Nanobody variants against a bacterial DUF2442 protein

The target is a bacterial DUF2442 domain-containing protein: MSTLTKKPETVFATDVWFADSKLYVRLTEGREIGVPIDWYPRLRDASEEDLNNWRFIGLGQGIHWESLDEDLLVAGFLSA

The starting nanobody, numbered sequentially along its chain: QVQLQESGGGLVQAGESLRLSCAASGGTSSIDEMGWFRQAPGKEREFVASINVSDGYTYAMDFVKGRFTISRDNSKNTLYLQMNSLKPEDTAVYYCAAMTVTSSGGAKRAQWYWGQGTQVTVSS

In silico complex, binder last:
Amino acid sequence: MSTLTKKPETVFATDVWFADSKLYVRLTEGREIGVPIDWYPRLRDASEEDLNNWRFIGLGQGIHWESLDEDLLVAGFLSA
Amino acid sequence: QVQLQESGGGLVQAGESLRLSCAASGGTSSIDEMGWFRQAPGKEREFVASINVSDGYTYAMDFVKGRFTISRDNSKNTLYLQMNSLKPEDTAVYYCAAMTVTSSGGAKRAQWYWGQGTQVTVSS
Repeated sequence: MSTLTKKPETVFATDVWFADSKLYVRLTEGREIGVPIDWYPRLRDASEEDLNNWRFIGLGQGIHWESLDEDLLVAGFLSA
Repeated sequence: QVQLQESGGGLVQAGESLRLSCAASGGTSSIDEMGWFRQAPGKEREFVASINVSDGYTYAMDFVKGRFTISRDNSKNTLYLQMNSLKPEDTAVYYCAAMTVTSSGGAKRAQWYWGQGTQVTVSS
């Protein structure tokens, strides 16, 4: 028996790091999510320097790599 | 400690414009981004738009693109939100936010600071 789906809550990334070929994100609601870098060709093929050269966007809603022209949104991790 | 003070809210008719301001003080040199959230009665707080302090890169939700413009005056540490073509559904308390970022060992951590909010009411 399924329950009603809760309304989406706004979640932001509070901490971001890389380990074991994954991008890890800790969220404001407490979850930690690791996604394989290999899912994202521009990240997979990036040098270590370019991969580490990122910043927050949207006040923590996303991660932007200027040199790779890649944005990853927290909401995208939750829907995958 | 970053402190934020919003102003410029009020009551307007649909189709009119408002300009919100947010003055930042305290440890403002560590701010990475500033932006606006809003919360309508009975709803969760939602992101509106943000601007990167160092290069002015903006990020905004689709529901406000073309109507709202975020900007910042670096010399005054003041954030603005120009709201045009206002609709009744834009009625909300608007909150200014600032985010600081610290880095350690390749990891980055965000911390947020919030204003107390300014009410925007749009009547039809």

Every structure and binding outcome here comes from prediction, not measurement.

In what direction, if any, would methionine in place of Tyr57 and leucine in place of Tyr59 move binding? These binder CDR2 tyrosines lie against the target's Arg55 and Ile57, and its Gly58, respectively. Predicted binding stays put, so the starting design remains the current lead. Met57 keeps both contacts and Leu59 only grazes Gly58, suggesting that neither ring is essential.

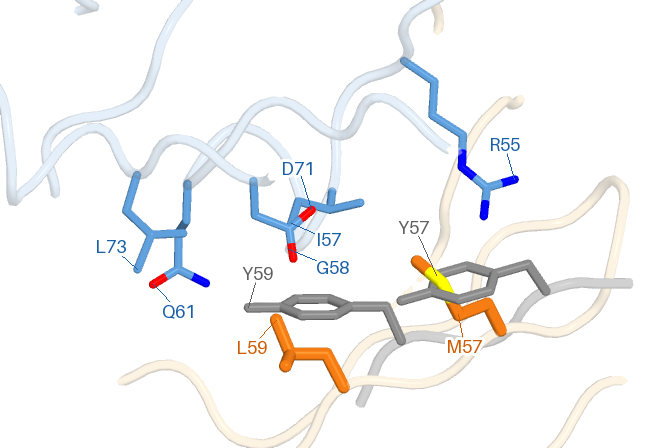
Met57 and Leu59 near the target's Arg55, Ile57 and Gly58, with old side chains gray, new ones orange and target residues blue. Here and below, any dashes link polar atoms that lie close in one sampled model; the description keeps to bonds found in a majority of the models.

Does a variant with arginine in place of Gly35 in CDR1 and serine in place of Ala107 in CDR3 lose affinity? Gly35 grazes the target's Leu59, and Ala107 its Val16 and Trp17. Yes, predicted affinity falls sharply, and no reliable pose emerges. A long, charged side chain may not fit beside Leu59.

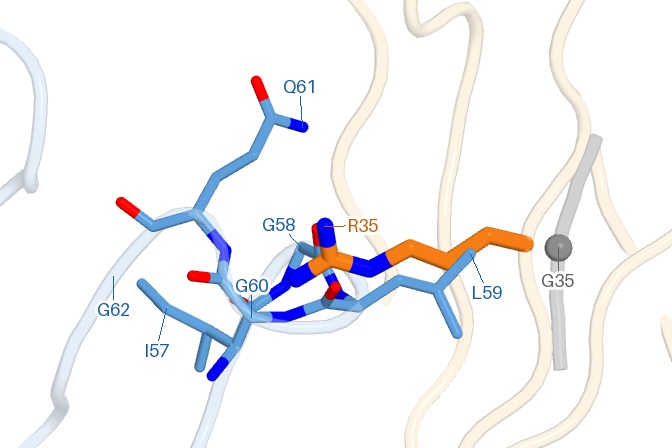
Arginine in place of Gly35, laid onto the earlier pose, near the target's Gly58, Leu59 and Gly60.

Is serine in place of Ala107, now with histidine in place of Trp112, harmful or helpful? Trp112, in CDR3, touches the target's Phe12, Thr14, Thr28 and Leu59 and hydrogen-bonds to the Leu59 backbone. Neither: the pair is predicted to be roughly neutral and is not kept. His112 retains only the Phe12 contact and hydrogen bond, while Ser107 meets the target's Trp17. Since Ser107 is tolerated here, Arg35 probably caused the previous loss.

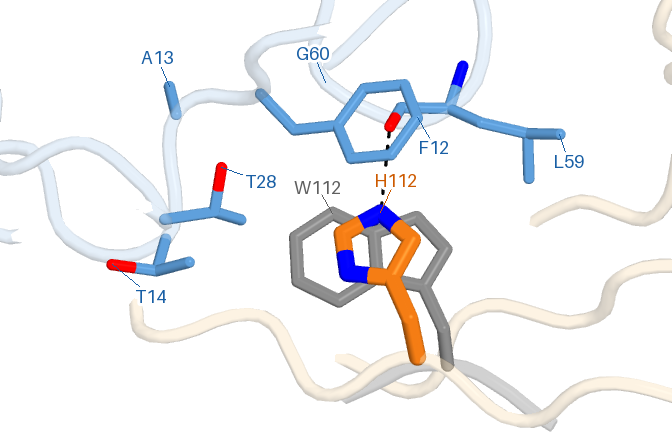
Histidine in place of Trp112, near the target's Phe12, Thr14 and Leu59.

Which way would valine in place of Tyr57 and glutamine in place of Lys108 move binding? Tyr57 rests on the target's Arg55 and Ile57. Lys108, in CDR3, pairs backbones with the target's Val16, lies against Trp54 and hydrogen-bonds to its backbone. Downward, in the prediction. Val57 makes no lasting contact and Gln108 loses the Trp54 hydrogen bond; either could be responsible.

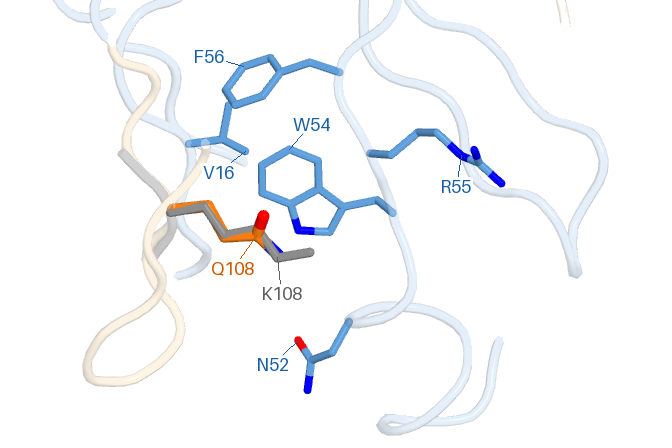
Glutamine in place of Lys108, near the target's Val16, Trp54 and Phe56.

Does a variant with asparagine in place of Tyr59 and arginine in place of Trp112 lose affinity? Tyr59 covers the target's Gly58, and Trp112 spans its Phe12, Thr14, Thr28 and Leu59. No, it gains predicted affinity and becomes the current lead. Asn59 makes only light contact. Arg112 keeps the Phe12 contact and hydrogen-bonds to the backbones of both Ala13 and Leu59. Arginine's several donors plausibly suit these carbonyls, although the two replacements share the credit.

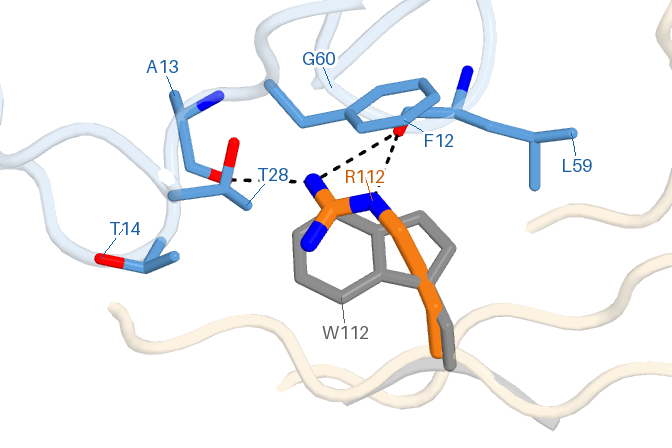
Arginine in place of Trp112, near the target's Phe12, Ala13 and Leu59.

Are glutamine in place of Glu33 and methionine in place of Gly35 harmful or helpful? Glu33, in CDR1, lies along the target's Ile57 to Leu59 and hydrogen-bonds to the Gly58 and Leu59 backbone; Gly35 grazes Leu59. Very harmful, by prediction, with no dependable pose. Glutamine may accept those bonds less well, or methionine may crowd the loop.

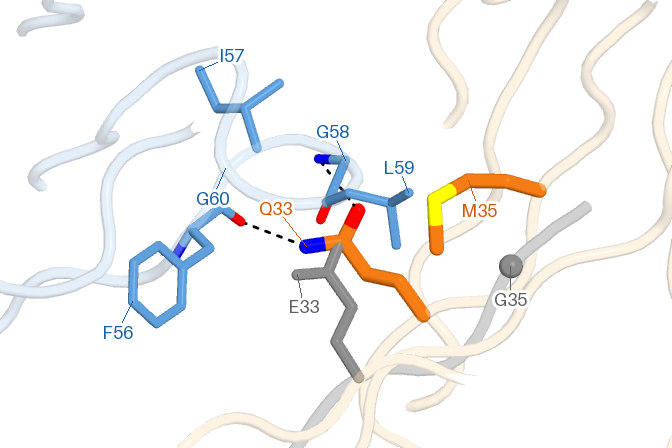
Gln33 and Met35 with the target's Ile57, Gly58 and Leu59.

Where would tryptophan in place of Gly35 and glutamine in place of Arg112 take binding? Gly35 sits beside the target's Leu59, while Arg112 bonds to its Ala13 and Leu59 backbone. Steeply downward in the model, which finds no convincing pose. Lack of room at binder position 35 is a likely cause, though losing arginine may contribute.

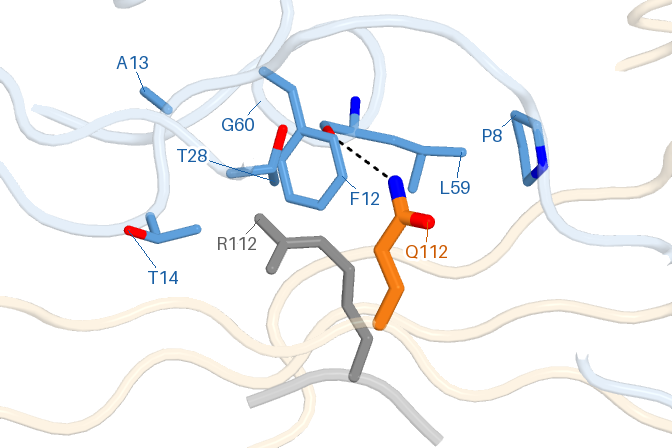
Glutamine in place of Arg112, with the target's Phe12, Ala13 and Leu59.

Do methionine in place of Ala98 and tryptophan in place of Arg112 cost affinity? Ala98, in CDR3, just reaches the target's Leu59, and Arg112 holds its two backbone bonds. Yes, predicted affinity is lost. Trp112 recovers its broad packing but lacks the Ala13 bond, and Met98 finds no stable contact. That bond may matter more than the packing, unless methionine is the problem.

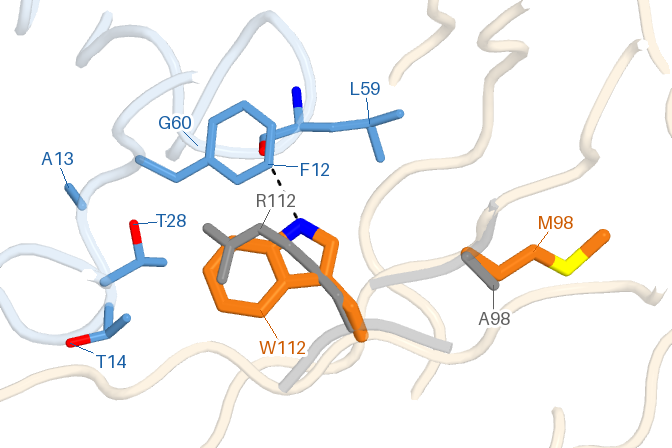
Trp112 and Met98 near the target's Phe12, Thr14, Thr28 and Leu59.

Would leucine in place of Asn52 and methionine in place of Lys108 harm or help? Asn52, in CDR2, touches the target's Arg55 and hydrogen-bonds to its Phe56 backbone; Lys108 engages its Val16 and Trp54. They are predicted to harm. Both new residues keep their packing, but the Phe56 and Trp54 hydrogen bonds disappear, probably because these nonpolar side chains cannot donate them.

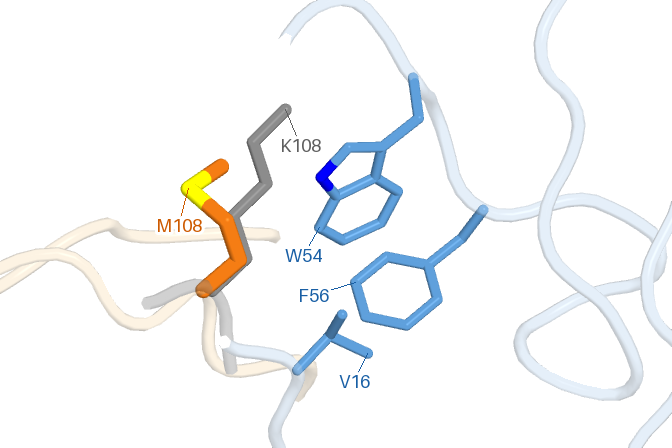
Methionine in place of Lys108, near the target's Val16, Trp54 and Phe56.

In what direction would serine in place of Glu33 and proline in place of Gly35 move binding? Both original residues face the target's Leu59, with Glu33 bonding to the backbone there and at Gly58. Far downward, as modelled, leaving the pose unresolved. Serine may be too short for those bonds, and proline could distort the binder's strand.

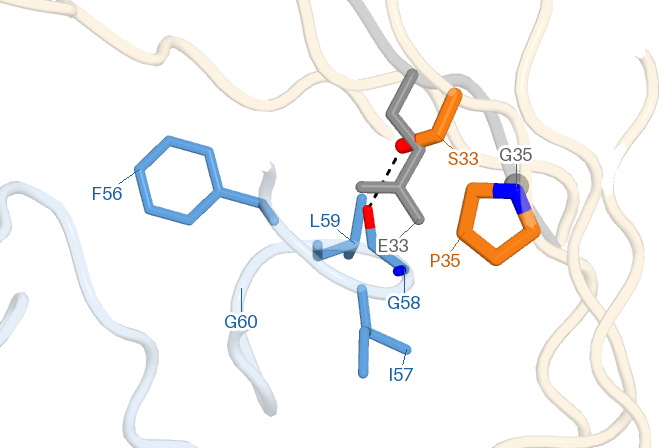
Ser33 and Pro35 with the target's Gly58, Leu59 and Gly60.

Does a variant with isoleucine in place of Gly35 and tyrosine in place of Asn52 lose affinity? Gly35 borders the target's Leu59, and Asn52 its Arg55 and Phe56. Yes, the predicted loss is large, with no trustworthy pose. Every replacement of Gly35 has ended this way, suggesting little room for a side chain, although none was tested alone.

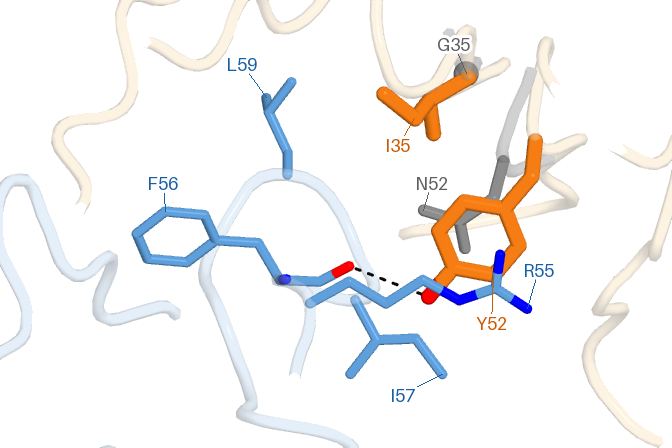
Tyr52 and Ile35 with the target's Arg55, Phe56 and Leu59.

Are tryptophan in place of Asn52 and glycine in place of Asp55 harmful or helpful? Asn52 bonds to the target's Phe56 backbone, and Asp55, also in CDR2, forms a salt bridge with its Arg55. Helpful, the prediction says, and this variant becomes the current lead. Trp52 keeps the Phe56 bond and lies against Arg55, Ile57 and His64, so it probably succeeds by offering both a donor and a broad surface. Gly55 has no lasting contact, but the binder's Asp32 takes over the salt bridge and its Ser54 also bonds to Arg55.

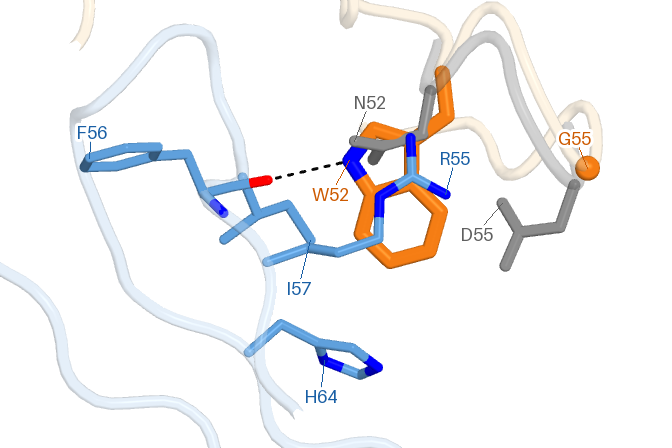
Trp52 and Gly55 near the target's Arg55, Phe56, Ile57 and His64.

How would leucine in place of Asp32 and tyrosine in place of Trp52 shift binding? Asp32, in CDR1, pairs with the target's Arg55, and Trp52 spans its Arg55 to Ile57 and His64. Sharply downward, by prediction, and no credible pose remains. Leucine cannot form the salt bridge, and tyrosine may put its donor out of reach of Phe56.

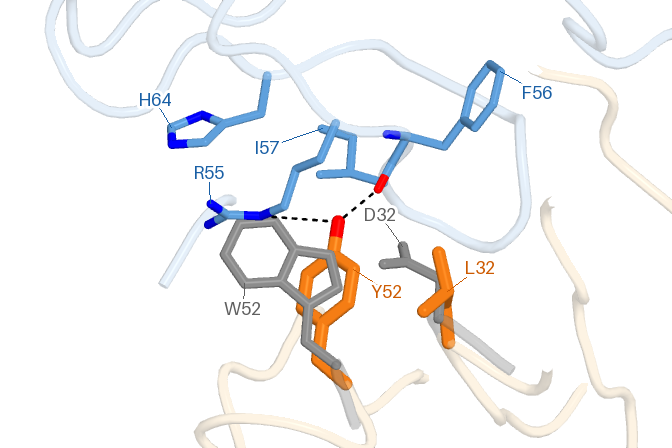
Tyr52 and Leu32 with the target's Arg55, Phe56 and His64.

Do tryptophan in place of Glu33 and histidine in place of Arg109 reduce affinity? Glu33 bonds to the target's Gly58 and Leu59, while Arg109, in CDR3, forms a salt bridge with its Asp15, near Arg26. Yes, predicted affinity drops greatly. The binder adopts a different pose, with Trp33 against the target's Ile57 and Leu73 and His109 grazing its Trp39 and Tyr40. Removing two polar anchors probably unseats it.

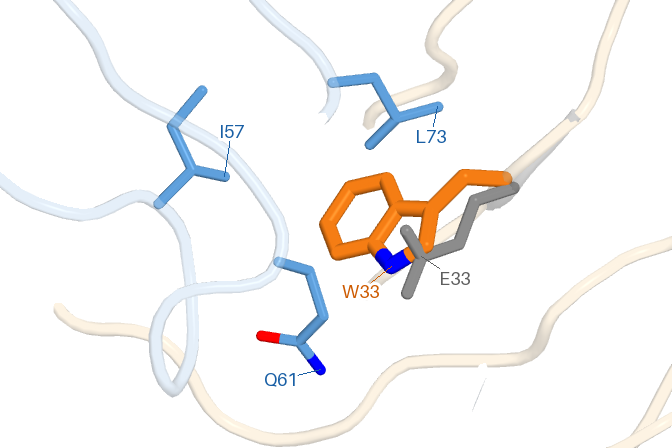
Tryptophan in place of Glu33, with the old binder laid onto the new pose, near the target's Ile57, Gln61 and Leu73.

Do alanine in place of Ser50 and lysine in place of Arg112 harm or help? Ser50, in CDR2, lightly touches the target's Gly58 and Leu59, and Arg112 bonds to its Ala13 and Leu59. The computed effect is harmful. Ala50 settles against Leu59, but Lys112 loses the Ala13 bond, hinting that positive charge alone is insufficient.

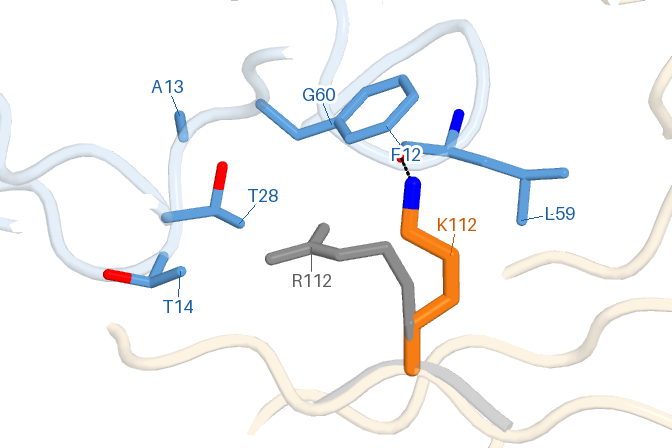
Lysine in place of Arg112, near the target's Phe12, Ala13 and Leu59.

Which way would binding move with glutamate in place of Asp32 alongside lysine in place of Arg112? Asp32 pairs with the target's Arg55, and Arg112 links its Ala13 and Leu59. Downward, as predicted. The longer Glu32 forms no salt bridge, and Lys112 again misses Ala13. Two losses with lysine suggest that arginine's shape matters, though each involves a second replacement.

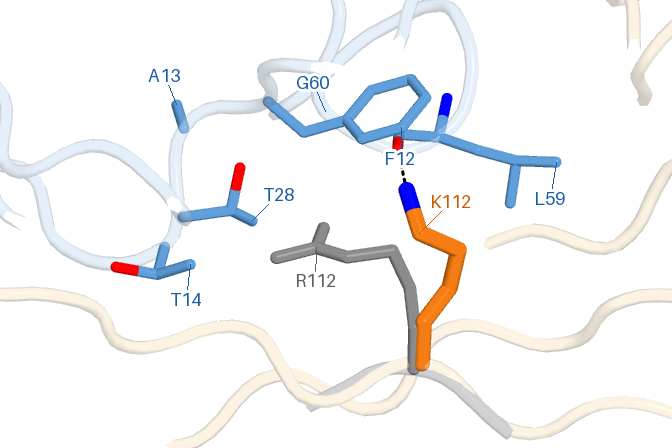
Lysine in place of Arg112, beside the target's Ala13, Thr14 and Leu59.

Does a variant with aspartate in place of Gly55 and lysine in place of Tyr57 lose affinity? Gly55 has no stable contact, and Tyr57 rests on the target's Ile57. No, it gains predicted affinity and becomes the current lead. Asp55 reclaims the target's Arg55 from the binder's Asp32 and Ser54, and Lys57 forms a salt bridge with the target's Glu66. Each also sits near a like charge, but the two matched pairs apparently outweigh that.

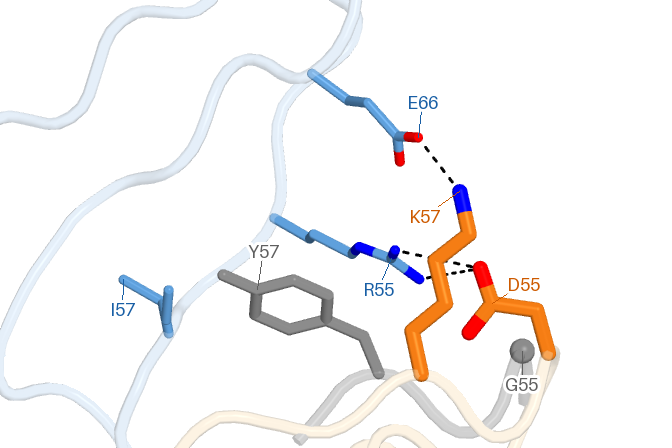
Lys57 and Asp55 near the target's Arg55, Ile57 and Glu66.

This variant is the best overall, with a confidently modelled interface and far better predicted binding than the start. It carries Trp52, Lys57, Asn59 and Arg112, with Asp55 restored: QVQLQESGGGLVQAGESLRLSCAASGGTSSIDEMGWFRQAPGKEREFVASIWVSDGKTNAMDFVKGRFTISRDNSKNTLYLQMNSLKPEDTAVYYCAAMTVTSSGGAKRAQRYWGQGTQVTVSS

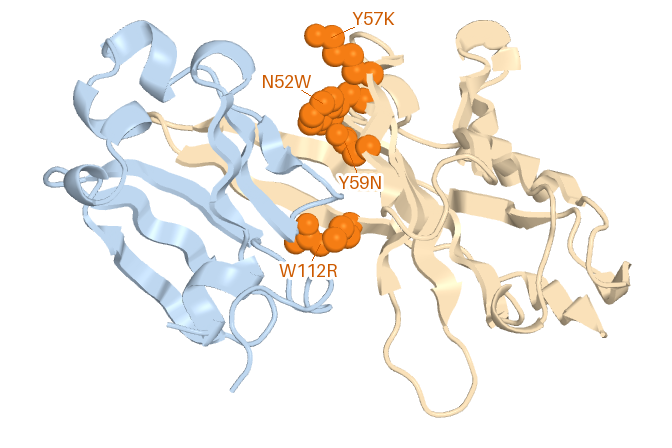
The final complex, with the target pale blue, the binder pale orange and side chains that differ from the start as orange spheres.

Against this target, the predictions favor side chains that hydrogen-bond to exposed backbone: the binder's Glu33 to Gly58 and Leu59, Trp52 to Phe56, Lys108 to Trp54, and Arg112 to Ala13 and Leu59. They also favor complementary charges, with the binder's Asp55, Lys57 and Arg109 facing the target's Arg55, Glu66 and Asp15. The binder's Phe37, Phe47, Met99, Val101 and Trp114, never varied, supply nonpolar packing around the target's Phe12, Phe56, Gly58 and Leu59.

The predictions disfavor replacing the binder's Gly35 or Glu33, putting leucine or tyrosine at 52, trading Lys108 for a neutral residue or Arg112 for lysine, and leaving the target's Arg55 without an acidic partner. Because replacements always came in pairs, each preference is an inference, best supported where it recurs with different partners.